# Changing a nanobody's interface with the thioesterase YigI

The target was the medium/long-chain acyl-CoA thioesterase YigI from Actinomycetes, or possibly one domain of it: MPETLLPRADEVERLILASPFHRWLGLRVTALSERSITVQAPWREEFVSDPGRGTAHGGVLAAMADLAADWALVGTIGRAVPTVDLRVDYLRPARPGPLTAVGTVVKPGRQVSVSEAVVTGADGKVVAVGRGTFLSAVEGASR

The starting binder was this nanobody: DVQLQASGGGSVQAGGSLRLSCVASQNIFENNITGWYRQVPGSQRERVALIFLGTTVYAGSVEGRFTISRDNAKNSIYLQMNNLKPEDSAVYYCRAKSFRVYWGQGTQVTVSS

Predicted structure:
Amino acid sequence: MPETLLPRADEVERLILASPFHRWLGLRVTALSERSITVQAPWREEFVSDPGRGTAHGGVLAAMADLAADWALVGTIGRAVPTVDLRVDYLRPARPGPLTAVGTVVKPGRQVSVSEAVVTGADGKVVAVGRGTFLSAVEGASR
Amino acid sequence: DVQLQASGGGSVQAGGSLRLSCVASQNIFENNITGWYRQVPGSQRERVALIFLGTTVYAGSVEGRFTISRDNAKNSIYLQMNNLKPEDSAVYYCRAKSFRVYWGQGTQVTVSS
């Protein structure tokens, strides 16, 4: 049987939207592979950090990085899992417009997996990068 | 290694119902994307239904007629198939993904006109 039968991006989108927070973000899943996922959030005025500058709150960029890195694991280990830690580097202001995050699995592990994410703004420039560890343990692990 | 055992297939007249079961040798369904697929000879397997935690996704051709469910205590998933049509005839496979993909052996569903 071919192991390439991944869930489709639209099916994973429905699963990720079980979270009210992800629905509030308006998330779309635009690509999925064995080790990666691409998600997009349309701009919301509620993303604004400083009304004078009009750029996105760093917390929104971190949320995009976290969820993309986490859900990148779907193709590798068959589930999204709790975050253990996440480090985010904020590289550029994110101007109004859709935010895109590409999550990529760096190292799958039975206990802990490592994934990273790149967040880009509407102009295609990288606004943040993230890297985290995720609790992938099944047996003996807390939920 | 996880083993999946599918059962519950059979022959039924159009409009009838069947319930498929899939039992796993260990707890794999609770926290992993799992589901049911079907295959007609000469075609690729197609997704019928998926479940992850409390969320379900269905193929358009079966939505409203089929229901996937999970019983974590029994390490089992089910597919309730109502209002069956001849085009639902296929071998049905359960599937779970962890670090590997696990397939059940399949159970035949045959729907007569």

The site included the target's N-terminal loop around Leu5 and Pro7, a helix bearing Glu11 and Leu15, a second helix leading from Trp71 into a loop at Gly78 and Arg79, and another loop at Pro108 to Arg110. Numbering runs sequentially along each chain rather than following an antibody scheme, and every swap was in the nanobody. All structures and binding outcomes here were computed, and none was measured.

1. Swapping asparagine 31 to tyrosine in CDR1 ranked the design lower than the start, and the swap was dropped. Asn31 had only grazed target Arg79. The variant could not be placed reliably on the target, so the contacts left the decline unexplained.

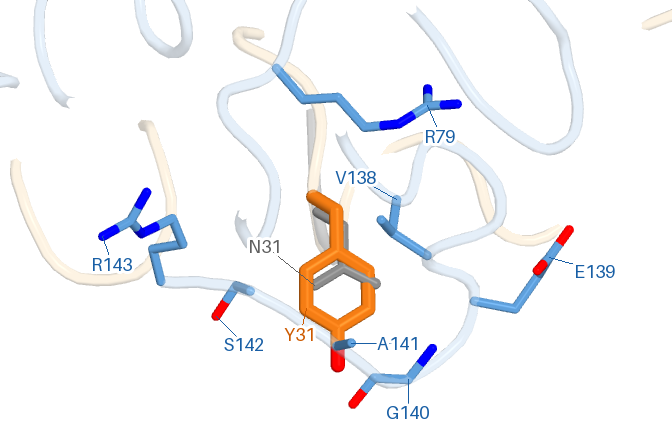
Asparagine 31 (gray) to tyrosine (orange), with target Arg79 and Val138 through Arg143 in blue. The close-ups each come from a single predicted structure, whose polar contacts are dashed; only those that persist from model to model count as bonds in the text.

2. With phenylalanine 52 to valine in CDR2, computed binding went far down, so Phe52 stayed. Its ring had rested against target Leu15, Trp71 and Arg79. The variant had no dependable pose, but a short, branched valine probably could not span that broad surface.

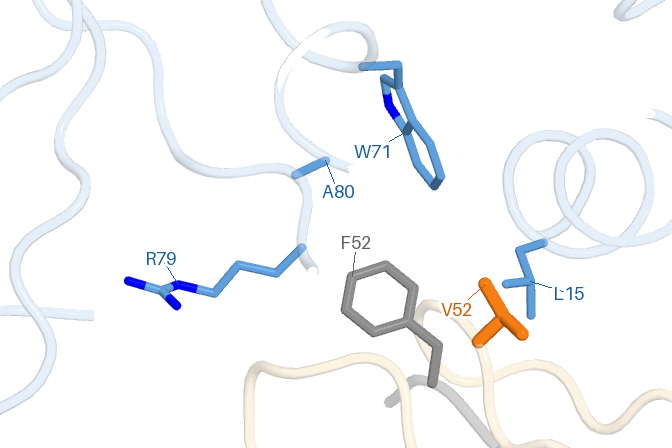
Phenylalanine 52 to valine, overlaid on the earlier pose, with target Leu15, Trp71, Arg79 and Ala80.

3. Phenylalanine 52 to leucine, together with serine 98 to glutamine in CDR3, made the nanobody far less likely to bind, by the model. Ser98 had only brushed target Thr76 through Arg79, and the new contacts were uncertain. Losing the aromatic ring again was a plausible cause, although the glutamine could also have contributed. Neither swap was kept.

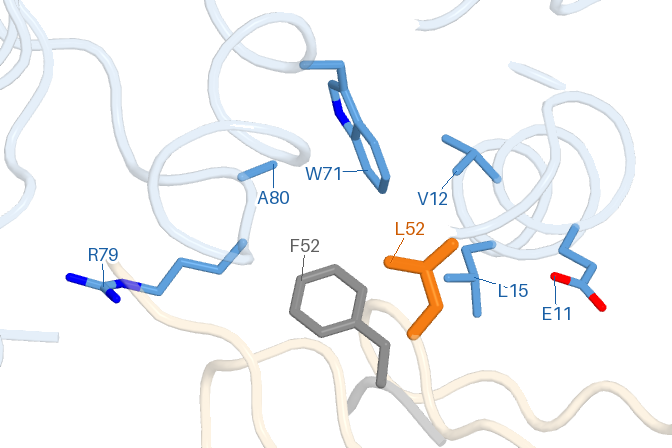
Phenylalanine 52 to leucine, overlaid on the earlier pose, near target Leu15, Trp71 and Arg79.

4. Changing isoleucine 33 to glutamine in CDR1 made the modelled interaction much weaker, and Ile33 was retained. It had touched target Leu15 and Val74 while its backbone hydrogen-bonded to that of target Gly78. No trustworthy pose emerged, but a polar amide likely suited these nonpolar neighbours poorly.

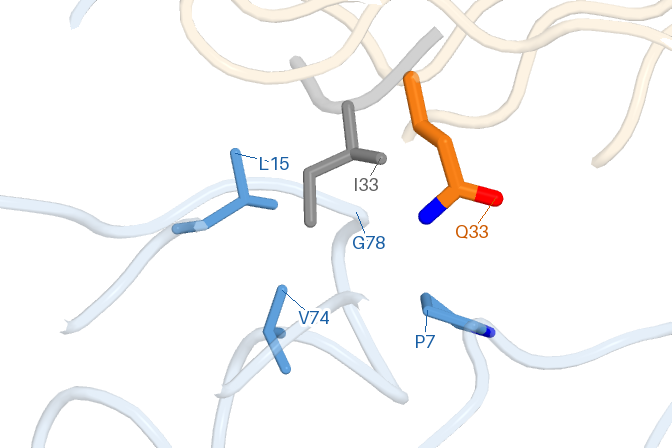
Isoleucine 33 to glutamine, with target Pro7, Leu15, Val74 and Gly78.

5. A design combining leucine 50 to arginine in CDR2 with arginine 95 to tyrosine in CDR3 ranked far lower, leaving the start as the best design so far. Leu50 had lain against target Glu11, and Arg95 had hydrogen-bonded to the backbone of target Leu5. Arginine near a glutamate can look attractive, but it also needs room. With paired swaps and no reliable pose, the cause remained open.

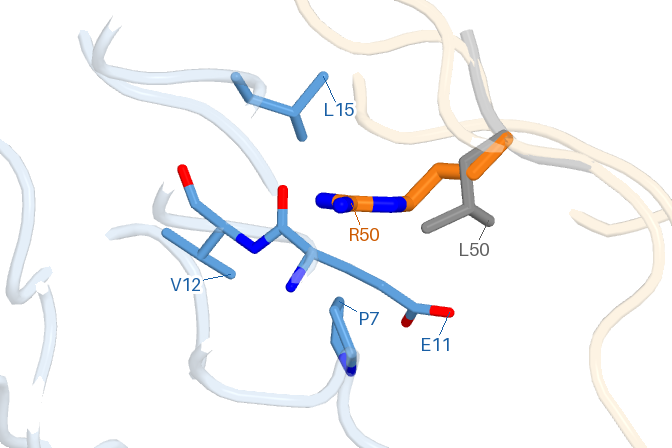
Leucine 50 to arginine, overlaid on the earlier pose, with target Pro7, Glu11, Val12 and Leu15.

6. Glycine 54 to aspartate in CDR2, with serine 98 to aspartate, gave a design predicted to bind much more tightly. Asp98 formed a salt bridge with target Arg79, which serine had hardly reached, while position 54 made no lasting contact before or after. The new charge pair was the likelier explanation, though neither swap was tested alone. Both were carried forward.

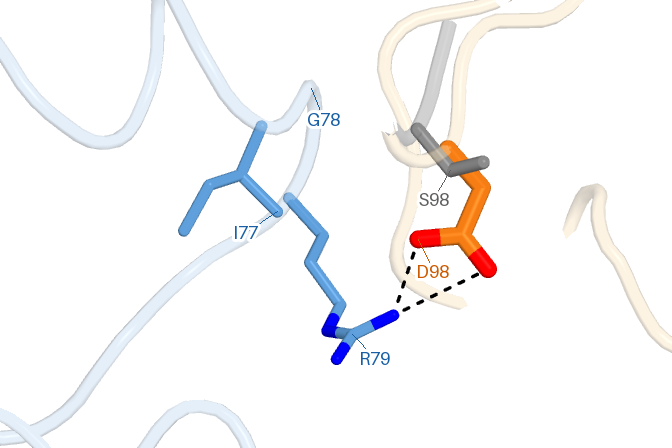
Serine 98 to aspartate, with target Ile77, Gly78 and Arg79.

7. Swapping lysine 97 to leucine in CDR3 sent computed binding up, making this the best design so far. Lys97 had touched target Thr76 and Gly78 and hydrogen-bonded to the Thr76 backbone, whereas Leu97 settled against target Pro7, Ile77 and Gly78. Among other shifts, binder Arg47 gained a salt bridge to target Asp10, and binder Arg95 and Trp103 lost their hold on target Leu5. Removing a charge from largely nonpolar surroundings may have outweighed the lost hydrogen bonds.

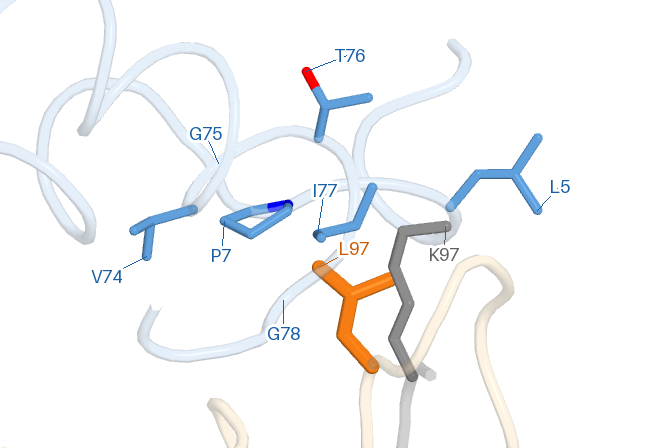
Lysine 97 to leucine, with target Leu5, Pro7 and Val74 through Gly78.

8. With arginine 95 to alanine, the modelled interaction got stronger, and the swap was kept. By then Arg95 only skimmed target Thr4 through Pro7, and Ala95 made no persistent contact. Binder Ile33 reached target Pro7 in place of binder Leu97, and binder Trp103 replaced binder Val101 against target Leu5, while the bridge to target Asp10 disappeared. Trimming a bulky, charged side chain perhaps let the target's N-terminal loop fit better against its neighbours.

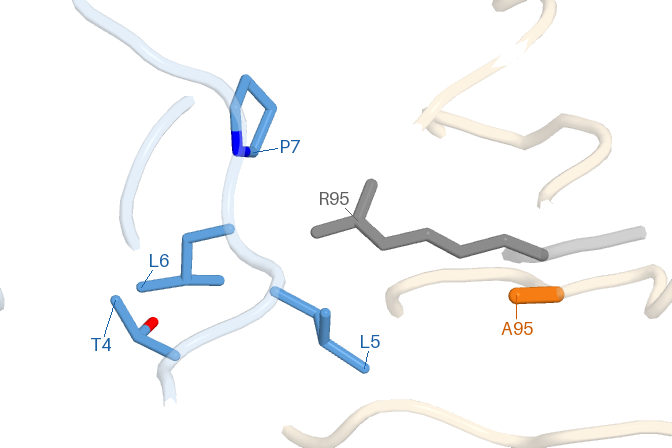
Arginine 95 to alanine, with target Thr4 through Pro7.

9. Phenylalanine 99 to proline in CDR3 ranked far below design 8 and was discarded. Phe99 had contacted target Ile77, Arg79 and Pro108 through Arg110, and shared a backbone hydrogen bond with Ile77. Pro99 kept only the packing against target Ile77. Proline lacks both an aromatic ring and a backbone amide hydrogen, and either absence could have mattered.

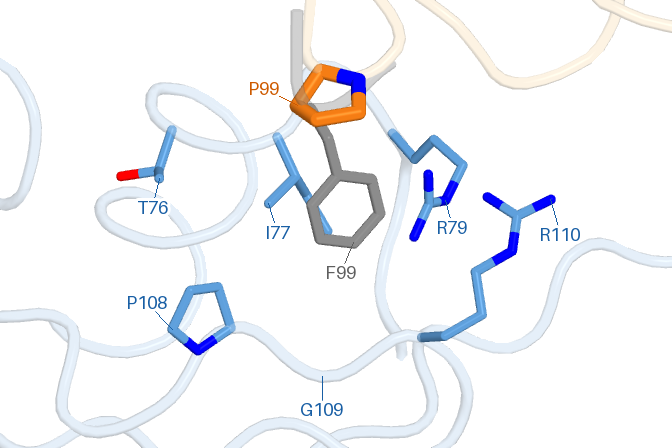
Phenylalanine 99 to proline, with target Ile77, Arg79 and Pro108 through Arg110.

10. Glutamate 30 to serine in CDR1, paired with leucine 97 to asparagine, left computed binding about the same, and neither was adopted. Position 30 had no stable contact in either form. Asn97 touched target Leu5 and Gly78, where Leu97 had touched target Leu6, Ile77 and Gly78. This tolerance suggested that the gain in design 7 owed more to removing lysine than to leucine itself, though the paired swap blurred the comparison.

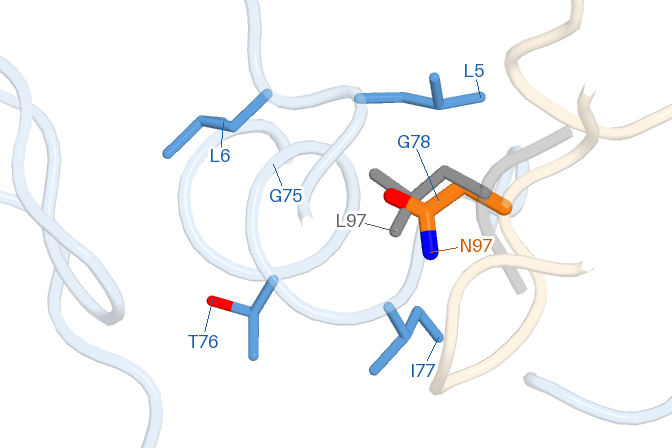
Leucine 97 to asparagine, with target Leu5, Leu6 and Gly75 through Gly78.

11. After the swap of leucine 50 to histidine, the nanobody was predicted to bind much more weakly, so Leu50 remained. His50 leaned on target Pro7 instead of target Glu11, and binder Asp98 lost its packing against target Arg79. New contacts with the target's N-terminal loop did not compensate. Together with design 5, this hinted that larger, polar side chains fitted poorly here.

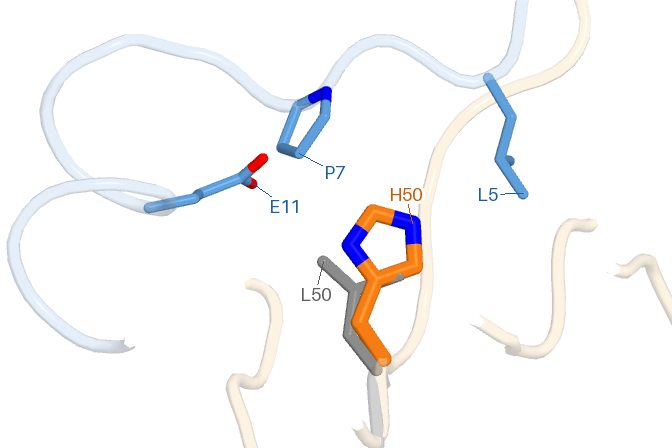
Leucine 50 to histidine, with target Leu5, Pro7 and Glu11.

12. Asparagine 32 to tyrosine in CDR1 sharply weakened the modelled interaction and was set aside. Asn32 had rested on target Gly78, while Tyr32 lay against target Arg79 and hydrogen-bonded to it. However, binder Asp98 and Phe99 both lost packing against that arginine, and binder Leu97 left target Ile77. The large ring seemed to win its own contacts at the expense of CDR3.

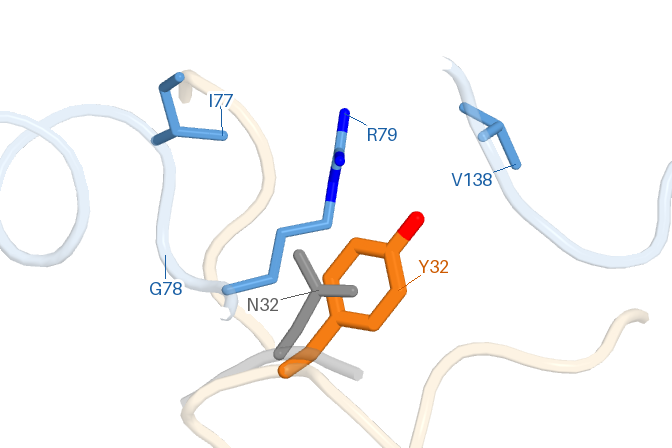
Asparagine 32 to tyrosine, with target Ile77, Gly78, Arg79 and Val138.

13. Asparagine 31 to tyrosine, now made in design 8, ranked about level with it and was not kept. Both residues formed a backbone hydrogen bond with target Ala80, and the ring added a contact with target Val138 to no evident benefit. The same swap had lowered the starting design's rank, so its effect apparently depended on the surrounding interface.

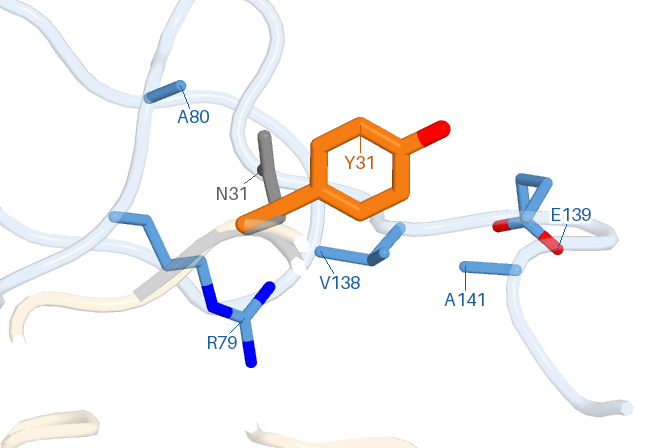
Asparagine 31 to tyrosine, with target Arg79, Ala80 and Val138.

14. Leucine 53 to phenylalanine in CDR2, with phenylalanine 99 to tryptophan, made binding less likely, by the model, and both were dropped. Position 53 still touched target Ala80, and Trp99 preserved the contacts of Phe99 except that with target Arg79. Binder Leu50, Leu97 and Asp98 also lost packing. The extra bulk may have shifted the interface, but neither swap could be singled out.

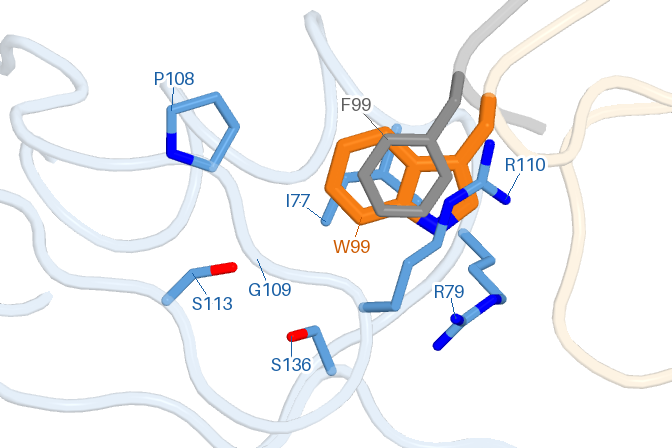
Phenylalanine 99 to tryptophan, with target Ile77, Arg79 and Pro108 through Arg110.

15. Changing tyrosine 58 to asparagine in CDR2 left the modelled interaction essentially unchanged, and the best design so far stood. Either side chain only brushed target Arg14, which suggested a peripheral position. Binder Arg45 and Trp103 picked up contacts with target Met1, without apparent gain.

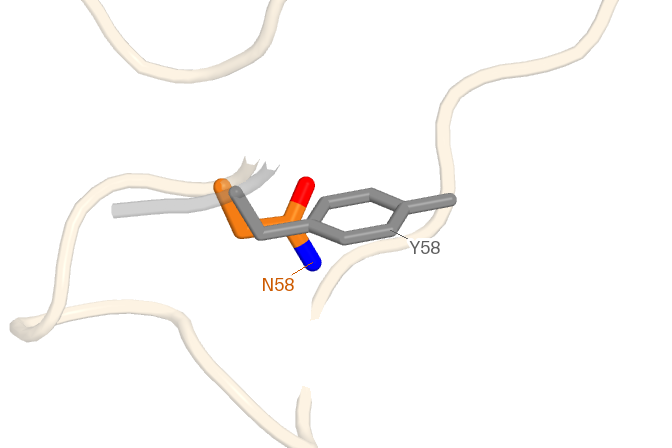
Tyrosine 58 to asparagine, with no target residue near enough to be drawn.

Design 8 was the best overall, ranking far above the start with a confidently predicted interface. It carried glycine 54 to aspartate, arginine 95 to alanine, lysine 97 to leucine and serine 98 to aspartate.

Its sequence was: DVQLQASGGGSVQAGGSLRLSCVASQNIFENNITGWYRQVPGSQRERVALIFLDTTVYAGSVEGRFTISRDNAKNSIYLQMNNLKPEDSAVYYCAALDFRVYWGQGTQVTVSS

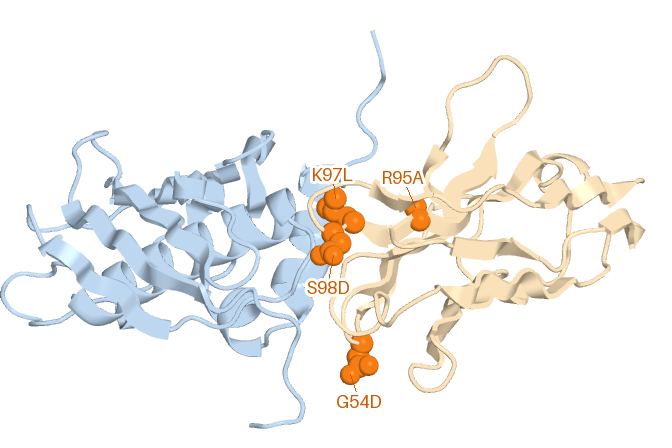
The final complex, with the target pale blue, the nanobody pale orange and the side chains that differ from the start as orange spheres.

Against this target, the predictions favored a largely nonpolar interface with well-placed charges. Binder Phe52 covered target Leu15, Trp71 and Val74, and binder Phe99 reached from target Ile77 to the Pro108 loop. Aliphatic side chains were preferred at binder positions 33 and 50, and backbone hydrogen bonds tied binder residues 31, 33 and 99 to target Ala80, Gly78 and Ile77, respectively. An acid appeared to suit position 98, where Asp98 finally bridged target Arg79 and Arg110, while framework Arg47, never varied, paired with target Glu11. A small residue at binder position 95 and an uncharged one at 97 ranked above the original long, positive side chains.

The predictions argued against shrinking binder Phe52, putting proline at 99, introducing polar residues at 33 or 50, or placing a large ring at 32. Above all, they favored preserving the fit around target Ile77 to Arg79 over collecting extra contacts at the edges.